Side-chain substitutions in a minibinder against a bacterial DNA-binding protein

The target was a DNA-binding protein from Gammaproteobacteria, possibly a single domain of it, and the binder was a helical miniprotein of 94 residues.

Target sequence: MSVSESISGKYGPLLSLQELAEILHRSPDGLRIALRGEQAYAKKLNSTKVKIGRRIYFSTPAIARLISDEFLGGVVNEAS

Starting binder: SVEAKDIIRLAFLLLEVFDGNKNFNIFMKLFLLYVLERKKYEKEVKNYSKKELEEVISFYNKKVKKELKDFPSKKLLKAVEKLIEALKEAAKEQ

Co-folded model of the target and the binder:
Amino acid sequence: MSVSESISGKYGPLLSLQELAEILHRSPDGLRIALRGEQAYAKKLNSTKVKIGRRIYFSTPAIARLISDEFLGGVVNEAS
Amino acid sequence: SVEAKDIIRLAFLLLEVFDGNKNFNIFMKLFLLYVLERKKYEKEVKNYSKKELEEVISFYNKKVKKELKDFPSKKLLKAVEKLIEALKEAAKEQ
């Protein structure tokens, strides 16, 4: 099971700010403030945003892909 | 044993501090493979020299360990320590 599949299977397709804060062990307000910053991790998380109407979510598949792309790029997969 | 939420939490906690650091990227790659795809870990770890593995172990001891001081998952912390011991064994062979 890939990293992406392991993460995506645990959560629905979208995470609210509150759900993401719980995952990251932060308060929702603390996370909101951090996401306004210019730090690299904030930019990476913001890249997973999905706006549906006036509401903002974070795509669970995008988060999982971000982690896989960030660290597992260049790993040779088994022939399949 | 290691839960997906702890992996997400670890990744973003450490990205906050170490984004772009070579040894951080190697540490995370080997950790993710070690806990999620052990066969690929066994192949990938052999692509690093003894010196490179020792640098990752040193980076963990000097930089990463203190960032994980208050990490809320004992299971994840144990998995990290198991990885470090595995890296020490791999370095002896390479």

The site was largely helical. Its nonpolar residues included Val3, Ile7, Ile23, Leu24, Ile63, Ile67, Phe71 and Leu72, and its charged ones Lys10, Arg26, Lys44 and Glu70. The binder faced it mainly with helices 1 and 2.

All structures and binding effects described here were computed, and none was measured. Each variant was made from the best design so far, called the reference, and compared with it. Substitutions were always in the binder.

(1) The first variant combined A11N, L15M and K29S. Ala11 had rested on the target's Ile67, Leu15 on its Lys44, Glu70 and Phe71, and Lys29 on its Leu72 and Val75. The predicted consequence was severely impaired binding, and the starting design remained the reference. The variant could not be placed reliably on the target. Polar Asn and Ser may have suited these nonpolar neighbors poorly, but neither was tested alone.

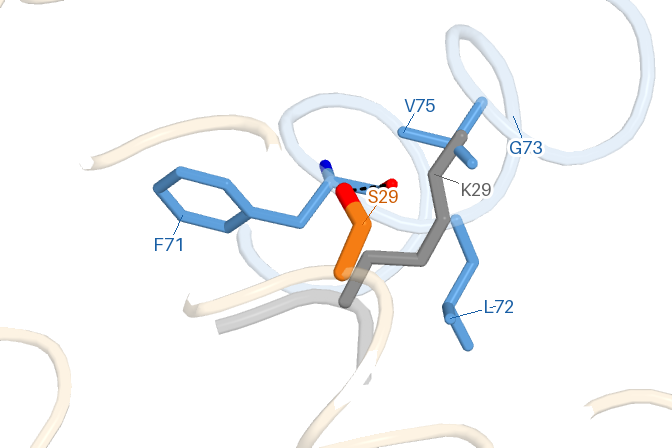
K29S beside target Phe71, Leu72 and Val75, with the old side chain gray, the new one orange and target residues blue. The close-ups each come from a single predicted structure, whose polar contacts are dashed; the text follows the consensus of the predictions, so the two can differ.

(2) R9N was paired with E16D. Arg9 had hydrogen-bonded to the backbone of target Glu22 and Ile23 and lain against Ile23, Leu24 and His25, while Glu16 had formed a salt bridge with target Arg26 and touched Tyr41. With both included, the binder was predicted to track the reference closely, and they were not kept. Asn9 still reached Ile23 and Leu24, and Asp16 still reached Tyr41, but the hydrogen bonds and salt bridge were gone. Those polar links perhaps contributed little, as is common where water competes for them.

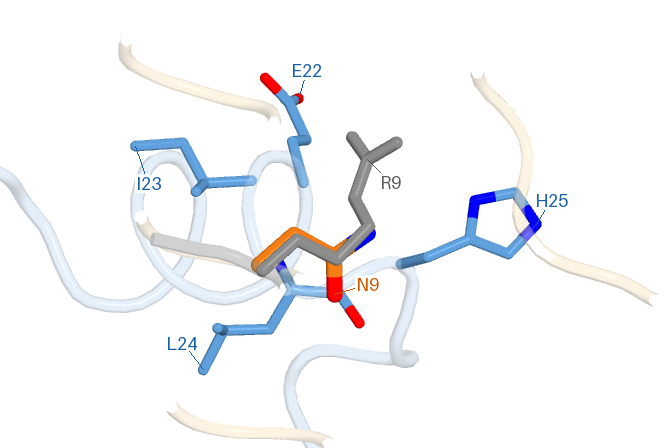
R9N beside target Glu22, Ile23, Leu24 and His25.

(3) A4K replaced a helix 1 alanine that lay against the target's Ile7 and Lys10. According to the model, it likely diminished binding, and it was discarded. No dependable binding arrangement emerged. A long, positive side chain may have been crowded here or repelled by the target's Lys10.

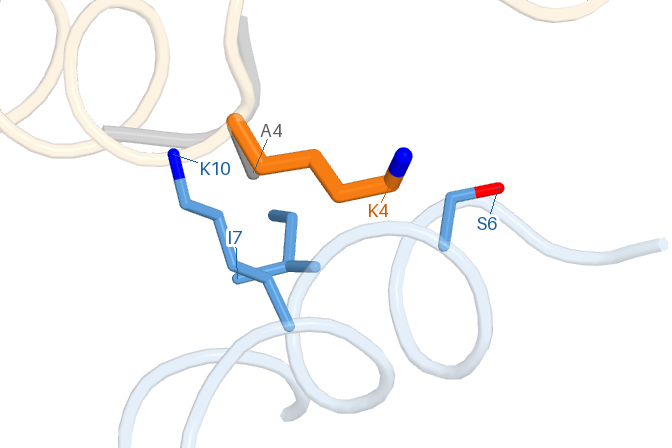
A4K beside target Ser6, Ile7 and Lys10.

(4) K40R altered a helix 3 residue that only grazed the target's Asn77 and Glu78. The calculation indicated essentially unaltered binding, so the reference stood. Arg40 made no lasting contact, and binder Leu32 lost touch with target Leu72. Exchanging positive residues at the fringe of the interface apparently mattered little.

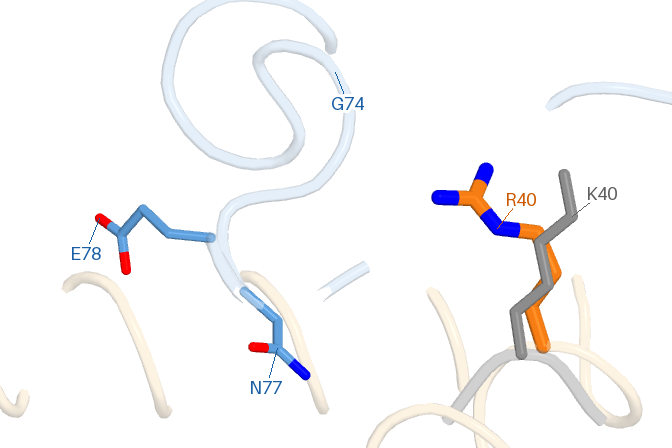
K40R near target Gly74, Asn77 and Glu78.

(5) I8L changed a helix 1 residue nestled among the target's Ile7, Ile23, Ile63 and Ile67. The computed change in binding was a decrease, and Ile8 stayed. Leu8 touched the same residues, so the contacts did not explain the loss. Isoleucine branches closer to the backbone than leucine does, and that shape may have filled the hollow better.

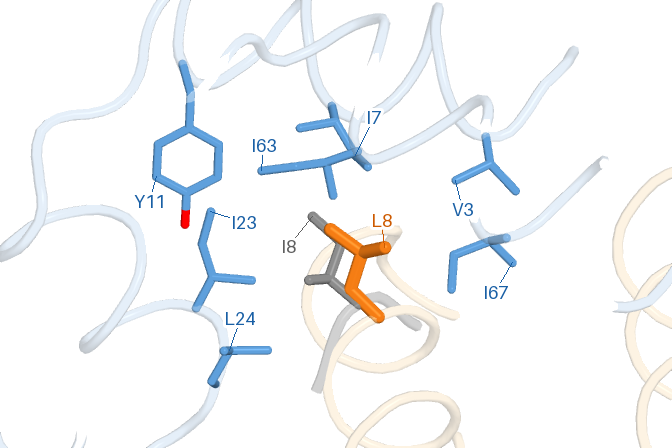
I8L among target Ile7, Ile23, Ile63 and Ile67.

(6) I8Y was combined with K29I, changing the same nestled isoleucine and the helix 2 lysine that lay on target Leu72 and Val75. This variant was expected to bind far less avidly than the reference and was set aside. Its position on the target was uncertain. A bulky ring with a hydroxyl group plausibly fitted badly among the target's isoleucines, although K29I could have contributed.

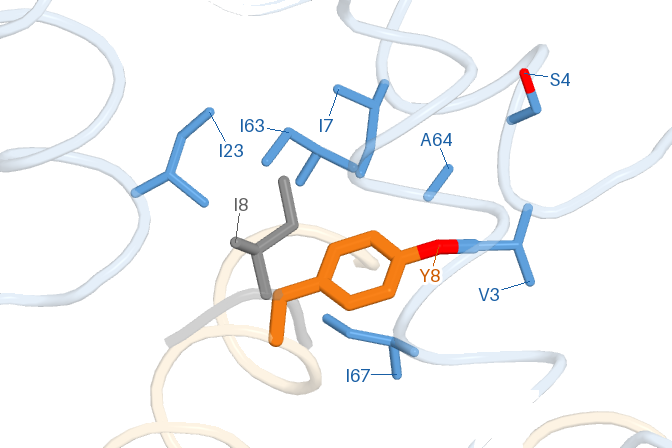
I8Y among target Ile7, Ile23, Ile63 and Ile67.

(7) K5F, M28V and K40H were introduced together. Lys5 had lain along the target's Tyr11 and Ile23, Met28 had met its Phe71, and Lys40 had brushed its Asn77 and Glu78. A large impairment of binding followed in the prediction, and none was retained. No trustworthy complex was obtained. A rigid ring at position 5 or a shortened reach at position 28 might have been responsible.

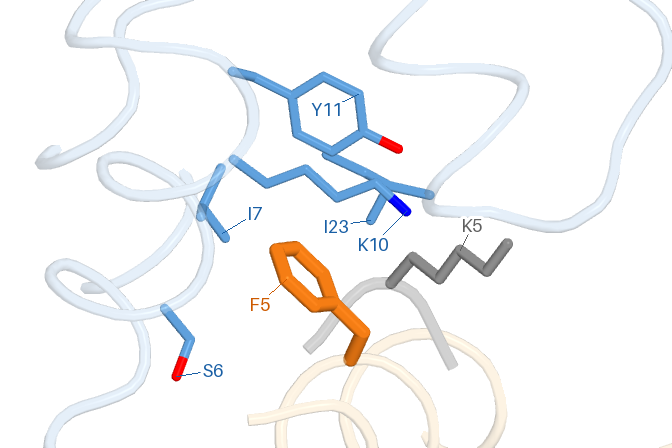
K5F beside target Ile7, Lys10, Tyr11 and Ile23.

(8) A4Y and M28T replaced the alanine next to target Ile7 and Lys10 and the methionine on target Phe71. As long as it carried this pair, the binder was predicted to fall far short of the reference, which was unchanged. The model settled on no clear placement. Tyrosine may have been too large, and threonine too short and polar to cover an aromatic ring, but their effects could not be separated.

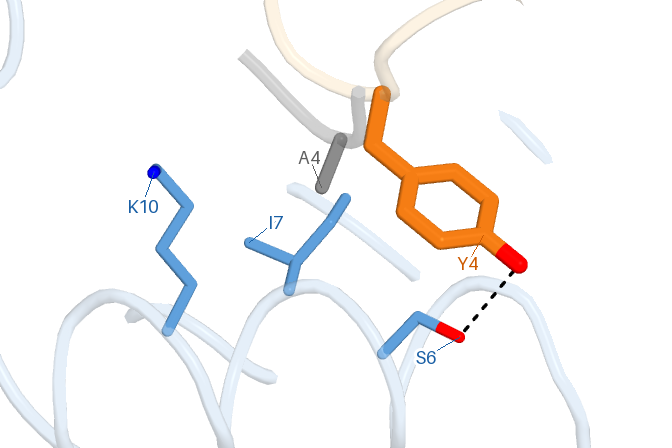
A4Y beside target Ser6, Ile7 and Lys10.

(9) A11T came with E37Q. Ala11, in helix 1, had touched the target's Ile67, and Glu37, in the loop after helix 2, its Ser2. The model suggested that the pair likely enhanced binding, and this variant became the reference. Thr11 reached Phe71 as well as Ile67, while Gln37 hydrogen-bonded to the backbone of target Met1 and lay against Val3. Binder Phe12 lost contact with target Tyr41, and binder Leu15 with target Glu70. Threonine's methyl group may have extended the nonpolar packing, and glutamine's amide can donate a hydrogen bond where glutamate cannot, so either could have helped.

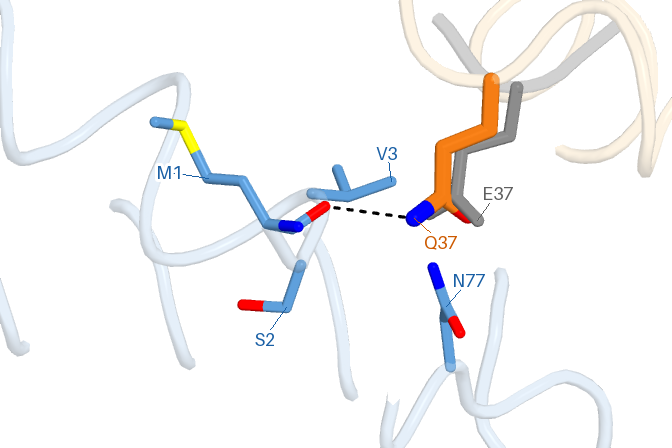
E37Q beside target Met1, Ser2 and Val3.

(10) The next variant carried A4Q, K5Y and L32T. Ala4 had touched target Ile7 and Lys10, and Lys5 had lain on target Tyr11 and Ile23, with a backbone hydrogen bond to Tyr11. Leu32 had covered target Ile67, Phe71 and Leu72. The model returned greatly impaired binding, and the variant was dropped. It had no reliable orientation on the target. Added bulk at positions 4 and 5 and lost nonpolar surface at position 32 were all possible causes.

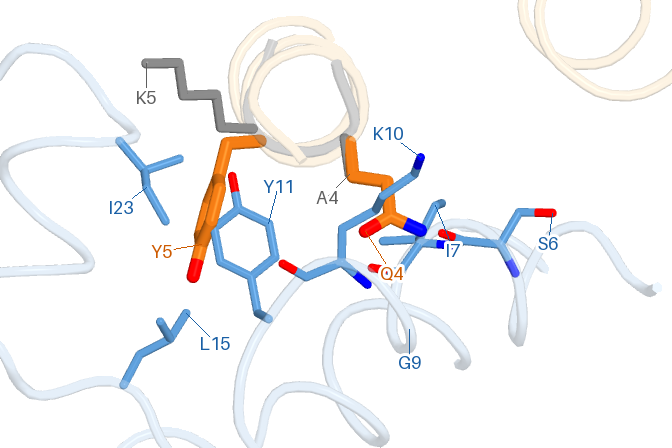
A4Q and K5Y near target Ile7, Lys10, Tyr11 and Ile23, with the variant laid onto the earlier design's pose.

(11) A4P, R9Q and Q94R were made together. Ala4 had adjoined target Ile7 and Lys10, and Arg9 had touched target Ile23 and Leu24 while hydrogen-bonding to the backbone of Glu22 and Ile23. The terminal Gln94 had no regular partner. Computed binding increased, and all three were carried forward. Pro4 sat against the target's Ser6 and Ile7, Gln9 touched only its Leu24, and Arg94 remained free. Binder Glu3 gained a salt bridge to target Lys10 and binder Pro72 met target His25, while binder Lys5 lost its backbone hydrogen bond. Proline often suits the first turn of a helix and may have positioned Glu3, though its share of the gain was not isolated.

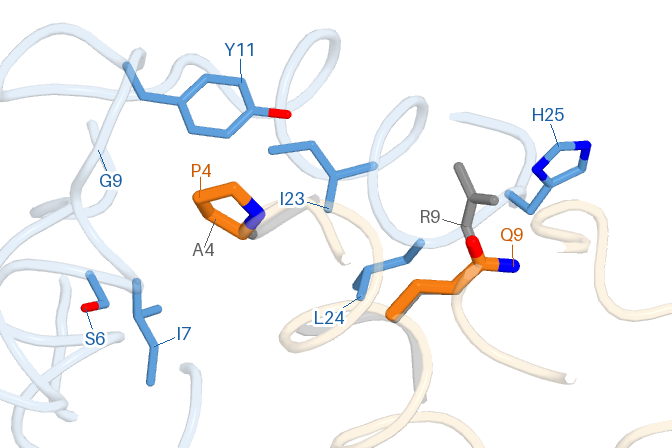
R9Q and A4P near target Ser6, Ile7, Ile23, Leu24 and His25.

(12) P4S, M28Q and Q37L changed residues that rested, respectively, on the target's Ser6 and Ile7, its Phe71, and its Val3. The variant was expected to bind much less avidly than the reference and was not pursued. Its docking was unresolved. It had given up proline's rigidity, a nonpolar partner for Phe71 and the amide at position 37, any of which might have mattered.

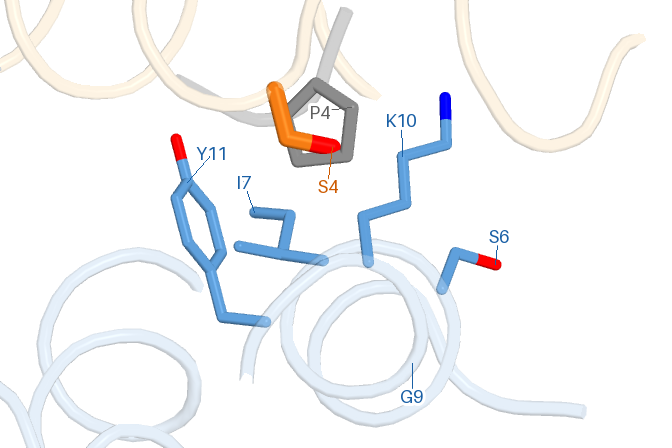
P4S beside target Ser6, Ile7, Lys10 and Tyr11.

(13) Q9H altered only the helix 1 glutamine that touched target Leu24. The predicted result was enhanced binding, and His9 entered the reference. It kept the contact with Leu24 and added one with the target's His25. A compact, flat ring probably lay against this edge of the site better than a flexible amide did.

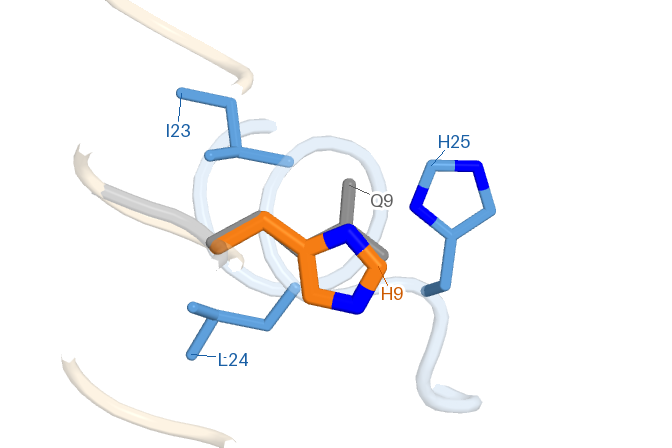
Q9H beside target Ile23, Leu24 and His25.

(14) L15M was combined with L30F and K75E. Leu15 had touched target Phe71, whereas Leu30 and Lys75 had no persistent contact with the target. With these included, the binder was predicted to keep pace with the reference, which was retained. Met15 spread across the target's Tyr41, Lys44, Glu70 and Phe71, and binder Asn25 also reached Phe71. Phe30 and Glu75 stayed clear. Touching more residues evidently did not guarantee a predicted gain.

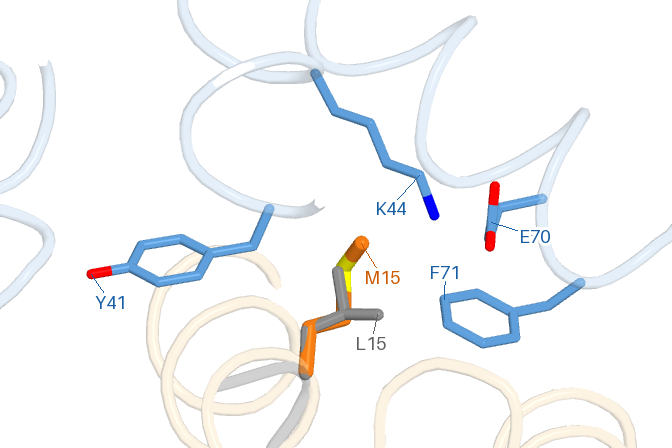
L15M beside target Tyr41, Lys44, Glu70 and Phe71.

(15) I8L returned, now with Q37N. Ile8 had packed against target Ile7, Ile23 and Ile63, and Gln37 had touched target Val3 and hydrogen-bonded to the backbone of Met1. By the model's account, the pair likely weakened binding, and it was rejected. Leu8 touched Val3, Ile7, Ile23 and Ile67, while Asn37 held no stable contact. Binder Phe12 gained target Ile63, but binder Lys5 lost target Ile23 and binder Leu32 lost target Ile67. The result agreed with variant 5, and asparagine may also have been too short to reach the target's N-terminus.

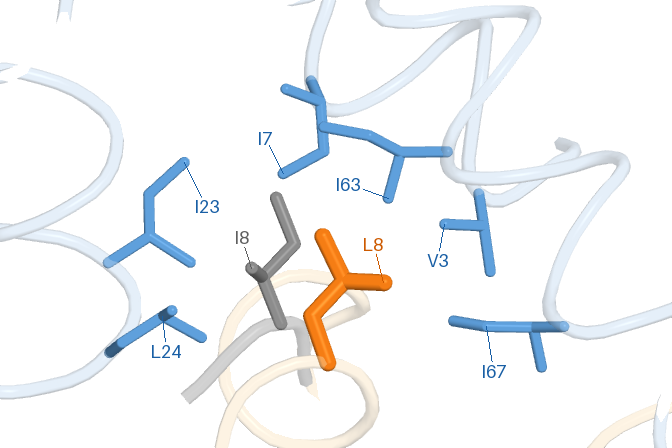
I8L among target Val3, Ile7, Ile23, Ile63 and Ile67.

(16) K63E reversed the charge of a helix 4 residue that had no consistent partner on the target. Modelled binding was practically unaltered, and Lys63 stayed. Glu63 likewise made no contact, so the position was presumably too remote for its charge to matter.

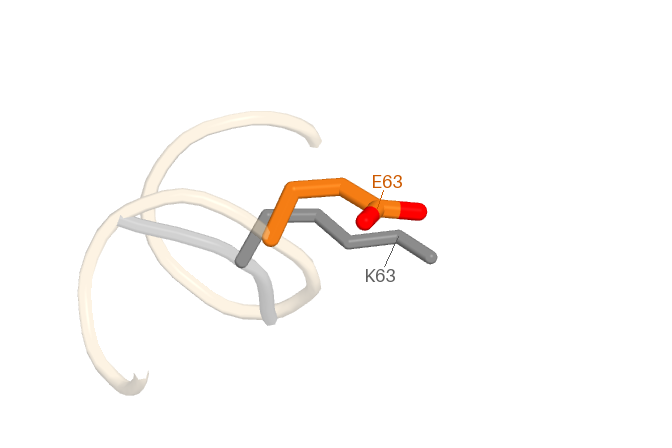
K63E, with no target residue close enough to be drawn.

(17) I7L, D19E and Q37L were tried together. Binder Ile7 had only skimmed the target's own Ile7. Asp19 had formed a salt bridge with target Lys44, close to the like-charged Glu70, and Gln37 had engaged target Met1 and Val3. The computed change was a large decrease in binding, and the reference stood. Leu7 made no steady contact, Glu19 kept the salt bridge and touched Ala40, and Leu37 merely brushed Val76. Binder Leu15 shifted from target Phe71 to Tyr41, and binder Leu32 left target Ile67. Losing the hydrogen bond to Met1 and loosening the nonpolar packing may both have been costly.

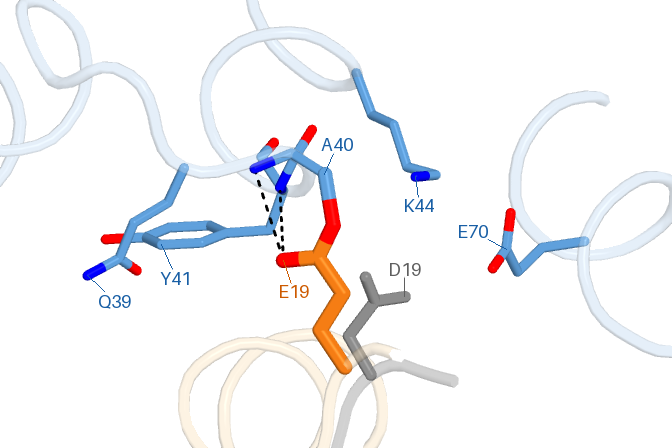
D19E beside target Ala40, Tyr41, Lys44 and Glu70.

(18) L15M was paired with R94Q, changing the leucine on target Phe71 and the unengaged terminal arginine. The variant was expected to bind about as well as the reference and was not adopted. Met15 touched the target's Tyr41, Lys44 and Phe71, and Gln94 remained free. Together with variant 14, this suggested that methionine was tolerated at position 15, and that Q94R had contributed little to variant 11.

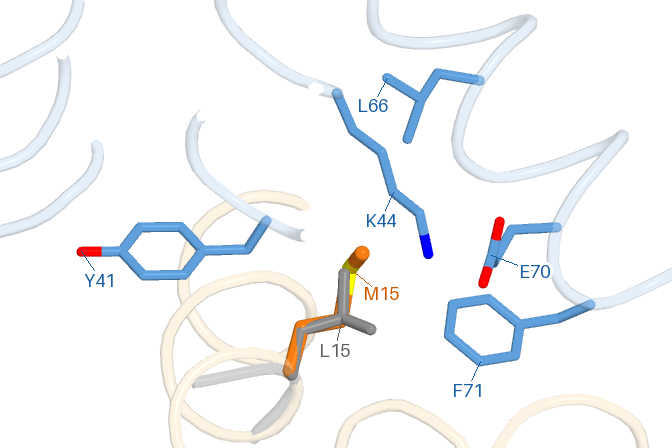
L15M beside target Tyr41, Lys44, Leu66 and Phe71.

(19) I8V, E16G and L33E were combined. Ile8 had contacted target Ile7, Ile23 and Ile63, Glu16 had paired with target Arg26 and touched Tyr41, and Leu33 had lain on target Leu72. Impaired binding followed in the prediction, and the substitutions were discarded. Val8 no longer reached Ile7, Gly16 lost the salt bridge and scarcely met Tyr41, and Glu33 still touched Leu72. An underfilled hollow, a helix loosened by glycine and a charge beside a nonpolar residue were each plausible causes.

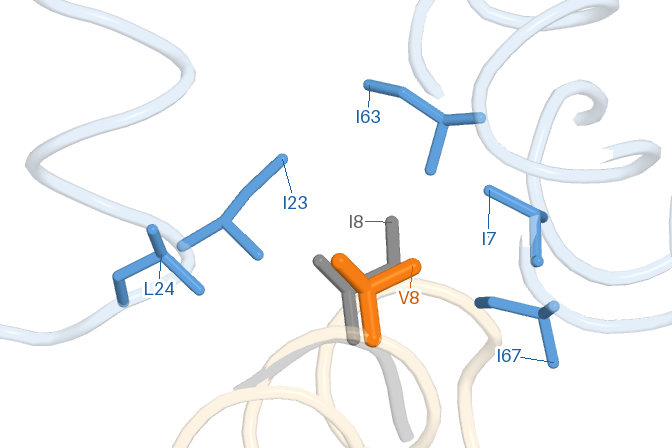
I8V among target Ile7, Ile23, Ile63 and Ile67.

The best design overall was variant 13, which differed from the start by A4P, R9H, A11T, E37Q and Q94R. It was predicted to bind far better than the starting design, and its interface was modelled with confidence.

Final binder: SVEPKDIIHLTFLLLEVFDGNKNFNIFMKLFLLYVLQRKKYEKEVKNYSKKELEEVISFYNKKVKKELKDFPSKKLLKAVEKLIEALKEAAKER

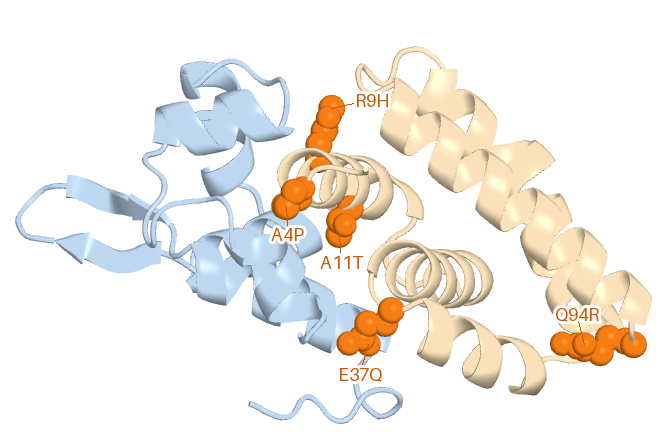
The final complex, with the target pale blue, the binder pale orange and the side chains that differ from the start as orange spheres.

The predictions favored a closely fitted nonpolar center. Binder position 8 did best as isoleucine, set among the target's Ile7, Ile23 and Ile63, and even leucine was a poorer substitute. Binder Phe12, never varied, covered target Leu24, Leu45, Leu66 and Ile67. Binder Thr11, Leu15, Phe24, Met28 and Leu32 gathered around target Phe71, with methionine an acceptable alternative at position 15, while binder Lys29 and Leu33 lay on target Leu72.

At the rim, the predictions favored histidine at binder position 9, against target Leu24 and His25. With less certainty, since they arrived alongside other substitutions, they also favored proline at position 4, threonine at position 11 and a glutamine at position 37 that could reach the backbone of target Met1. Binder Glu3, Glu16 and Asp19 complemented target Lys10, Arg26 and Lys44, although the Arg26 bridge appeared dispensable. The substitutions tried at binder positions 40, 63 and 94 seemed to offer little.

The clearest things to avoid in the predictions were lysine at binder position 4 and leucine at position 8. Evidence from combined substitutions also argued against other bulky residues at position 4, other sizes at position 8, aromatic rings at position 5, shorter or polar residues at positions 28 and 32, and leucine or asparagine at position 37.